Scientist: The target is an archaeal VapC family toxin from a type II toxin-antitoxin system: MALVGCLDTRFYFAHAQDEASWTRKVVNEASHRGSLIVSSTITIAELVSAMGTTAGLETTQLRVNSARLAGVNFIPLSEKIASKAGEMILKNSDLPLADAVIAATALDLTRGRVYTDDPHFQKITGIHVVWGRT

The starting minibinder is: SEKEREVRKLIAKLKEKVEEYKKTGDEEVLEEIKEIFDEIQEYEIDTADYPELKETLFELDDVLDEQ

All structures discussed here, and all gains, losses and ties in binding, are computed rather than measured.

The first mutation is L57F. Binder Leu57, in helix 3, rests against target Ser66, Leu69 and Ala70. Does the binder become less sticky?

Colleague: Yes, it is predicted to be less sticky. No reliable bound arrangement emerges, so the new contacts are unknown. The ring may be too bulky for the space leucine fills.

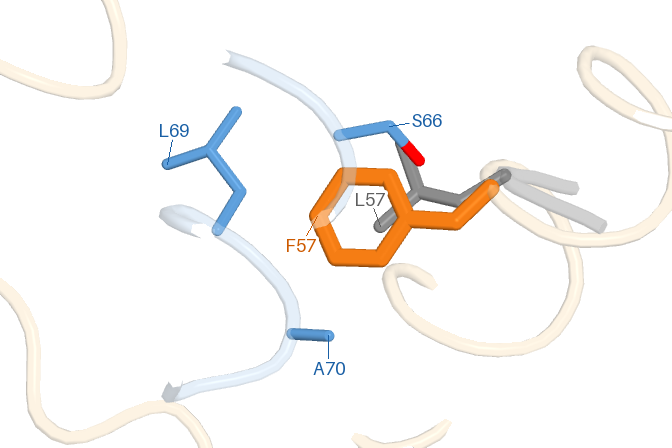
L57F beside target Ser66, Leu69 and Ala70, with the old side chain gray, the new one orange and target residues blue. Only one of the repeated predictions is pictured each time, with dashes for its possible hydrogen bonds; only those that persist from model to model count as bonds in the text.

Scientist: In the starting binder, Leu30 touches target Leu62, loop residue Ala48 touches target Ser31, and Leu64 meets target Thr59 and Arg63. How does L30F/A48M/L64I affect the thermodynamic favorability of binding?

Colleague: Predicted favorability goes down. The binder's placement becomes uncertain, and the blame cannot be assigned to any one mutation.

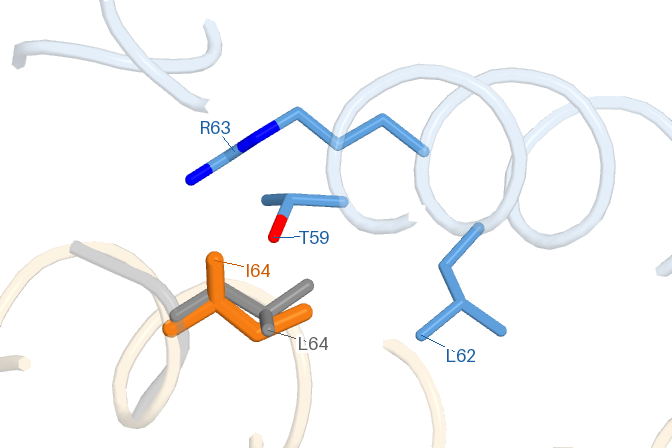
L64I with target Thr59, Leu62 and Arg63.

Scientist: Should I prioritize L64Y alone, replacing that helix 3 leucine against target Thr59 and Arg63?

Colleague: No, predicted binding falls. There is no dependable geometry to inspect, but a large ring with a polar tip may fit poorly where leucine lies against the target helix.

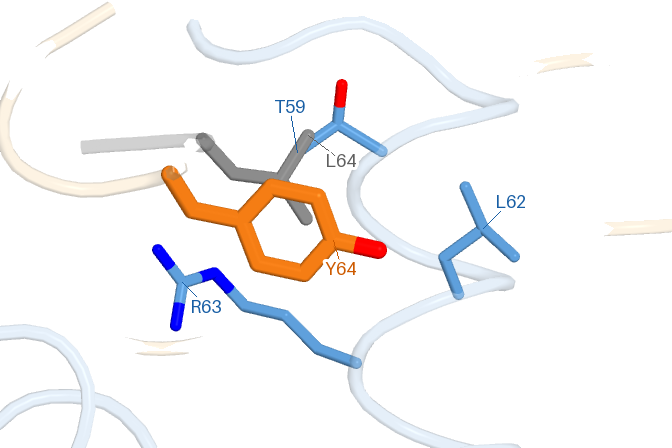
L64Y with target Thr59, Leu62 and Arg63.

Scientist: Binder Phe58, in helix 3, covers target Arg24, Val27 and Asn28. Would F58E be expected to raise or lower binding?

Colleague: Neither, most likely, so the start remains the running best. Glutamate only grazes target Arg24 and Asn28. Meanwhile, binder Asp65 gains a salt bridge to target Arg24, and the backbone of binder Leu64 hydrogen-bonds to target Arg63, perhaps offsetting the lost packing.

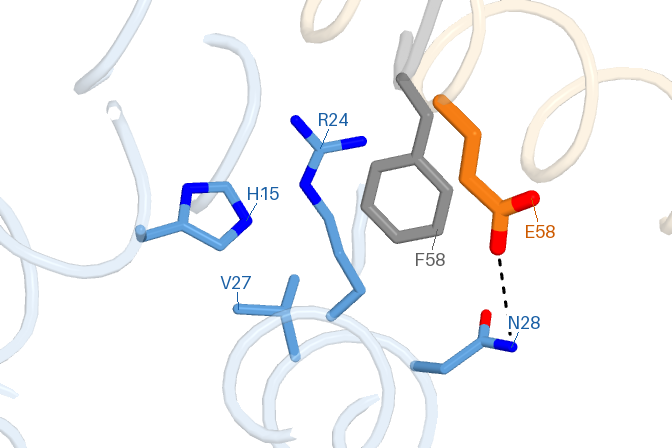
F58E with target His15, Arg24, Val27 and Asn28.

Scientist: Binder Lys54, also in helix 3, hydrogen-bonds to target Ser31 and the backbone of target Asn28. Does K54L make the binder less sticky?

Colleague: No, it is predicted to be far stickier, and becomes the running best. Leucine nestles against target Asn28 and Ala70. Binder Ala48 gains a backbone-to-backbone hydrogen bond with target Ser31, and the backbone of binder Phe58 bonds to target Arg24. Burying leucine probably costs less than stripping water from a charged lysine, and may let the neighboring loop settle.

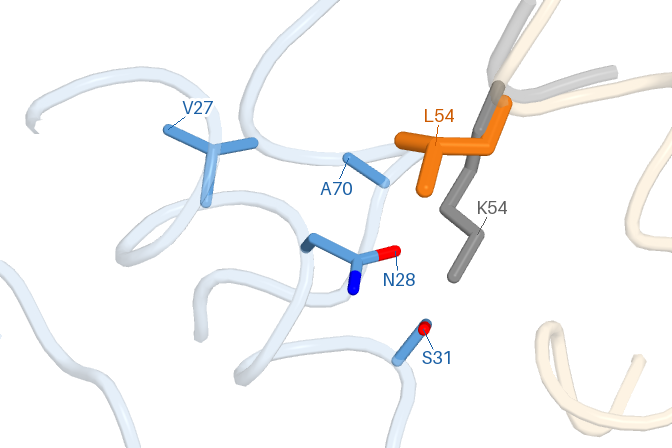
K54L with target Val27, Asn28, Ser31 and Ala70.

Scientist: On top of K54L comes L30V/D46W/L64E. Binder Leu30 touches target Leu62, Asp46 forms a salt bridge with target Arg33, and Leu64 meets target Thr59 and Arg63. What happens to the favorability of binding?

Colleague: It drops sharply in the prediction, leaving no trustworthy bound structure. Losing a salt bridge and reducing nonpolar contact could both matter, but their effects cannot be separated.

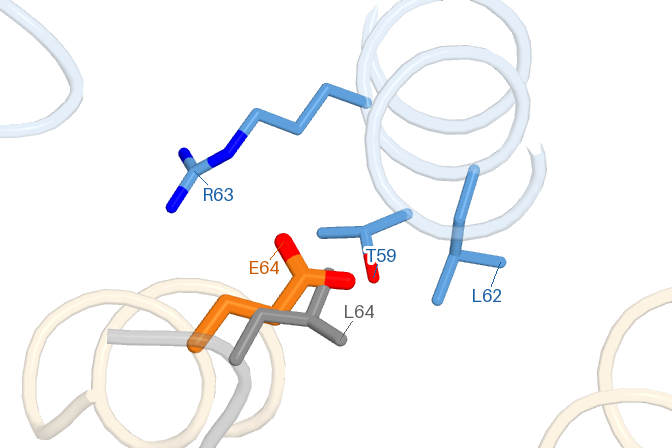
L64E with target Thr59, Leu62 and Arg63.

Scientist: Binder Phe37, in helix 2, lies across target Leu62, Asn65, Ser66 and Leu69. Should I prioritize F37M?

Colleague: Yes, predicted binding rises, and F37M joins K54L in the running best. Methionine keeps target Asn65, Ser66 and Leu69 but gives up Leu62, and binder Glu31 loses a backbone hydrogen bond to target Glu58. Those contacts don't explain the gain; a flexible chain may simply fit with less strain.

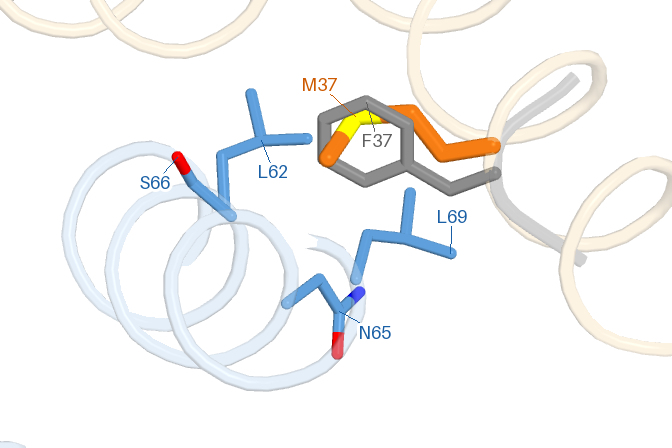
F37M with target Leu62, Asn65, Ser66 and Leu69.

Scientist: Binder Lys34, in helix 2, leans on target Leu62. Relative to the running best, would K34R raise or lower binding?

Colleague: Neither is expected, so lysine stays. Arginine touches the same leucine, and presumably one long, positively charged side chain serves as well as the other.

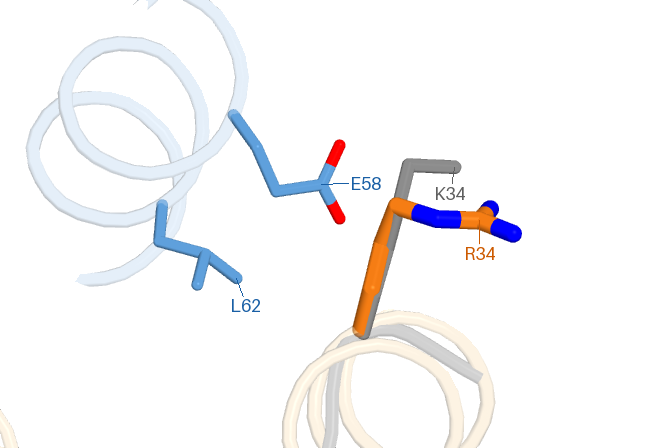
K34R with target Glu58 and Leu62.

Scientist: K34E/Q41H/L64K changes that lysine, binder Gln41 against target Leu69, and binder Leu64, which now contacts target Thr59, Leu62 and Arg63. Is this design less sticky?

Colleague: Yes, far less in the prediction, and its docking is unresolved. Glutamate near target Glu58 and lysine near target Arg63 could each bring repulsion, though neither is tested alone.

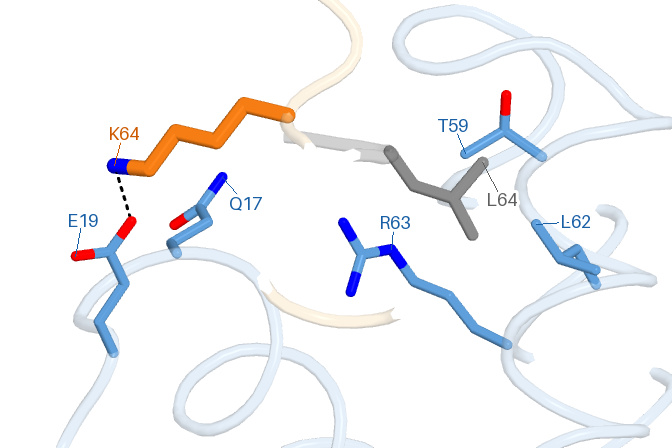
L64K with target Gln17, Glu19, Thr59, Leu62 and Arg63.

Scientist: Binder Met37 and Leu57 both contact target Ser66 and Leu69, while binder Leu64 sits along the same target helix at Thr59, Leu62 and Arg63. How does M37Y/L57F/L64E affect favorability?

Colleague: Computed favorability goes down steeply, with no clear placement of the binder. L57F was unfavorable alone earlier and may contribute, but the other mutations also disturb nonpolar contacts.

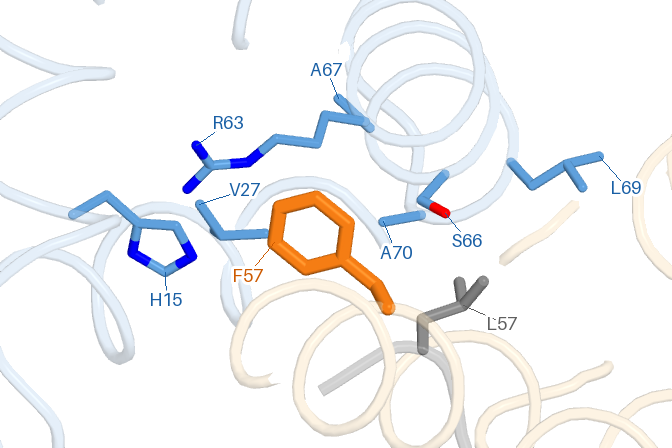
L57F with nearby target residues, including Ser66, Leu69 and Ala70.

Scientist: Binder Ile33, in helix 2, only brushes target Leu62. Does I33V deserve priority?

Colleague: Not particularly; predicted binding is about the same, and isoleucine stays. The shorter valine makes no lasting target contact, suggesting that the original touch contributes little.

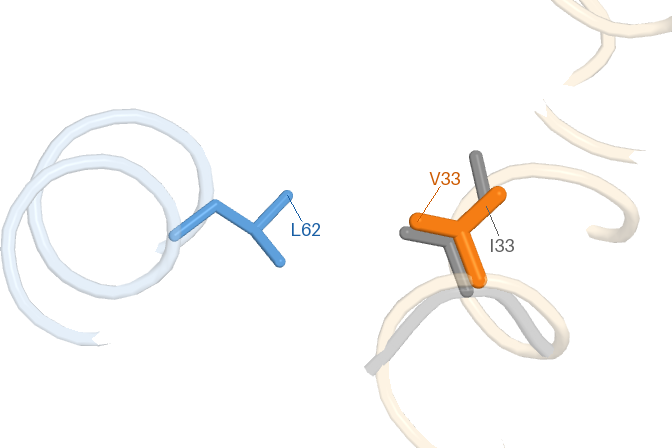
I33V with target Leu62.

Scientist: Binder Met37 reaches target Asn65, Ser66 and Leu69. Would M37L be expected to raise or lower binding?

Colleague: Lower it, most likely. Leucine retains only target Leu69, and binder Asp65 loses its salt bridge to target Arg63. Since methionine also outperforms phenylalanine, a long, unbranched shape seems to matter beyond hydrophobicity alone.

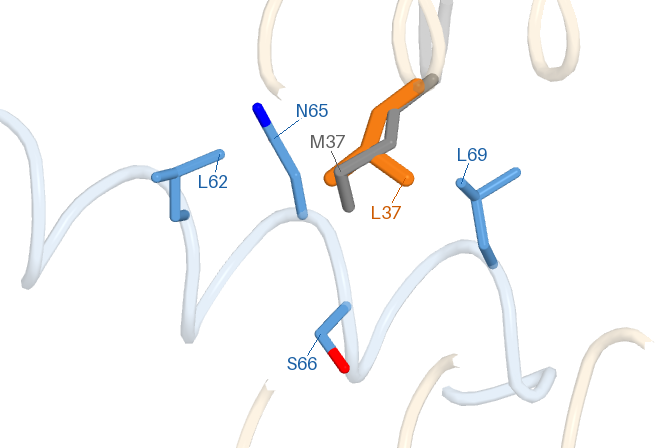
M37L with target Leu62, Asn65, Ser66 and Leu69.

Scientist: Back at binder Lys34, against target Leu62, does K34I make the binder less sticky?

Colleague: Yes, less sticky by prediction. Isoleucine touches target Glu58 as well as Leu62, so added contact does not guarantee improvement. Lysine and arginine may better complement that acidic neighbor, and isoleucine's branching near the backbone is less suited to a helix.

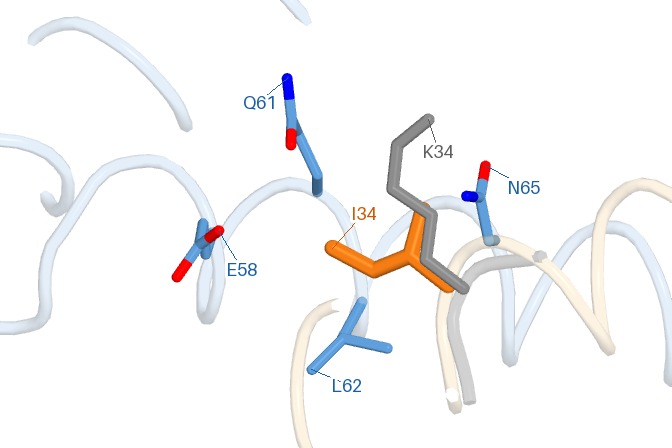
K34I with target Glu58, Gln61, Leu62 and Asn65.

Scientist: Binder Phe58 now rests on target Arg24 and Val27, with its backbone bonded to that arginine. How does F58Q affect favorability?

Colleague: It is essentially unaffected in the prediction, so phenylalanine stays. Glutamine instead hydrogen-bonds to target Asn28. Binder Glu31 regains its backbone bond to target Glu58, and binder Asp65 forms a salt bridge with target Arg24. As with F58E, polar contacts may compensate for the ring.

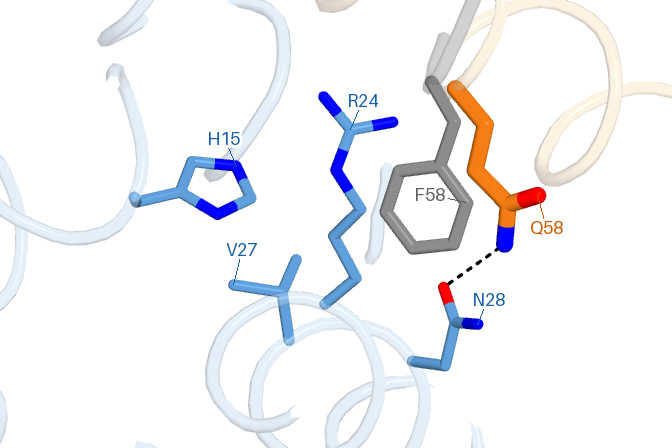
F58Q with target His15, Arg24, Val27 and Asn28.

Scientist: Binder Leu30, in helix 2, now touches target Glu58 and Leu62. Should I prioritize L30K?

Colleague: Yes, predicted binding rises, and the running best becomes L30K/F37M/K54L. Lysine keeps both contacts and adds packing and a hydrogen bond with target Thr59. Its carbon chain probably stands in for leucine, while its charged tip suits the polar, acidic surroundings.

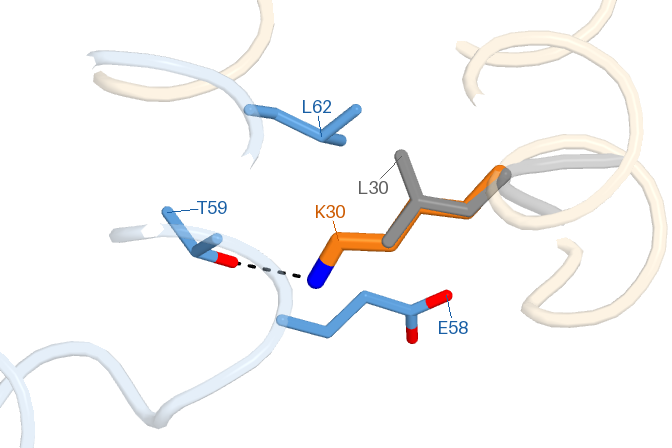
L30K with target Glu58, Thr59 and Leu62.

Scientist: Binder Leu54 sits against target Asn28 and Ala70. Would L54F raise or lower binding?

Colleague: It is expected to lower it greatly. Phenylalanine touches target Ser31 and Ala70, but the binder loop loses contacts. Its Thr47 no longer meets target Ser31 or bonds to the backbone of target Leu69, and its Ala48 loses the backbone bond with target Ser31. The ring may wedge the loop away.

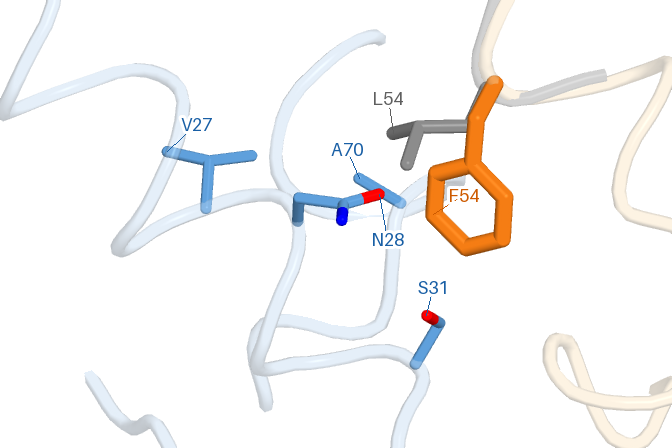
L54F with target Val27, Asn28, Ser31 and Ala70.

Scientist: With L54Q replacing that same leucine, does the binder become less sticky?

Colleague: Yes, it is modelled as less sticky. Glutamine still contacts target Asn28 and Ala70, but binder Thr47 loses its bond to the backbone of target Leu69. Taken with lysine and phenylalanine, this suggests a site that prefers a medium-sized, nonpolar side chain.

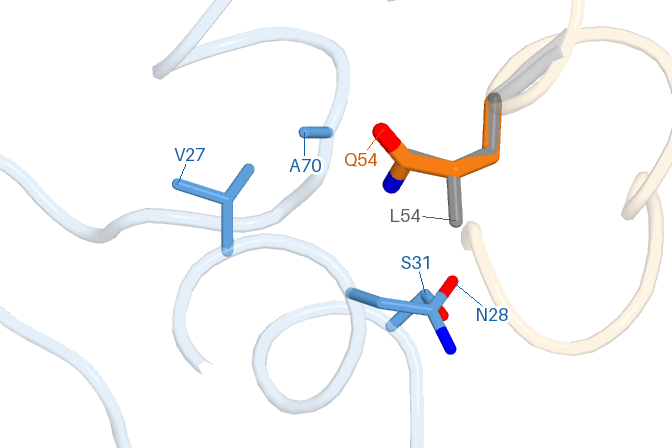
L54Q with target Val27, Asn28, Ser31 and Ala70.

Scientist: Consider T47P/D61E/D65N. Binder Thr47 touches target Ser31 and Ala70 and bonds to the backbone of target Leu69. In binder helix 3, Asp61 hydrogen-bonds to target Ser66, while Asp65 pairs with target Arg63 but lies near the like-charged target Asp18. How is favorability affected?

Colleague: Predicted favorability goes up, and all three mutations are kept. Binder Pro47 preserves the loop's packing without the hydrogen bond. Binder Glu61 touches and hydrogen-bonds to both target His15 and Ser66. Binder Asn65 rests against target Ala16 and hydrogen-bonds to target Asp18 and Arg63. A stiffer loop, longer reach and relief of repulsion are all plausible, but none is isolated.

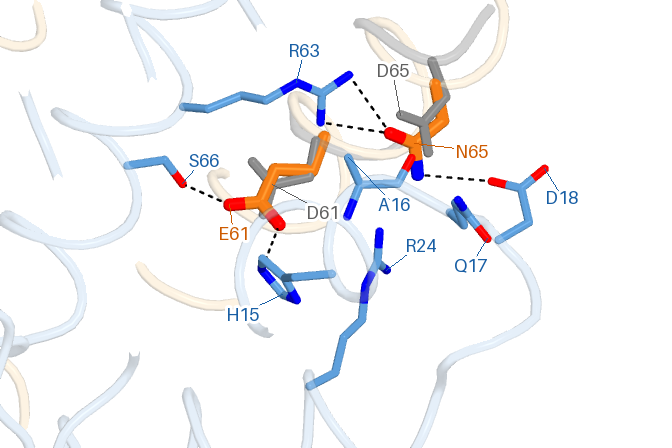
D65N and D61E with nearby target residues, including His15, Ala16, Asp18, Arg63 and Ser66.

Scientist: Which design is best overall?

Colleague: The one carrying L30K/F37M/T47P/K54L/D61E/D65N, predicted to bind far better than the start, with a confidently modelled interface. Its sequence is: SEKEREVRKLIAKLKEKVEEYKKTGDEEVKEEIKEIMDEIQEYEIDPADYPELLETLFELEDVLNEQ

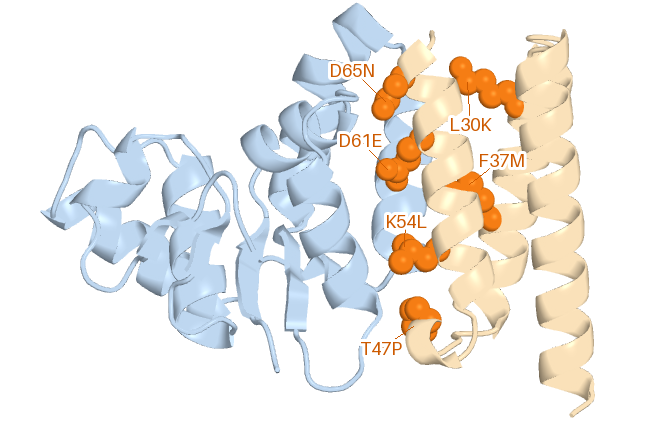
The final complex, with the target pale blue, the binder pale orange and side chains that differ from the start as orange spheres.

Scientist: What does this target want from a binder?

Colleague: The predictions favor nonpolar side chains of moderate bulk along the target helix from Thr59 to Ala70: methionine at binder position 37 and leucines at 54, 57 and 64. Leucine at 54 gives the largest predicted gain of any single mutation.

Around that core, they favor lysine at binder position 30 and lysine or arginine at 34, near target Glu58 and Leu62. Binder Pro47, Glu61 and Asn65 are favored as a set, and binder Asp46 and Asp49 retain salt bridges to target Arg33. Binder position 58 tolerates glutamate or glutamine, and 33 tolerates valine.

On the binder, the predictions argue against phenylalanine at 54 or 57, tyrosine at 64, lysine or glutamine at 54, leucine or phenylalanine at 37, and isoleucine at 34. Charge at 64 also looks risky, though it appears only alongside other mutations.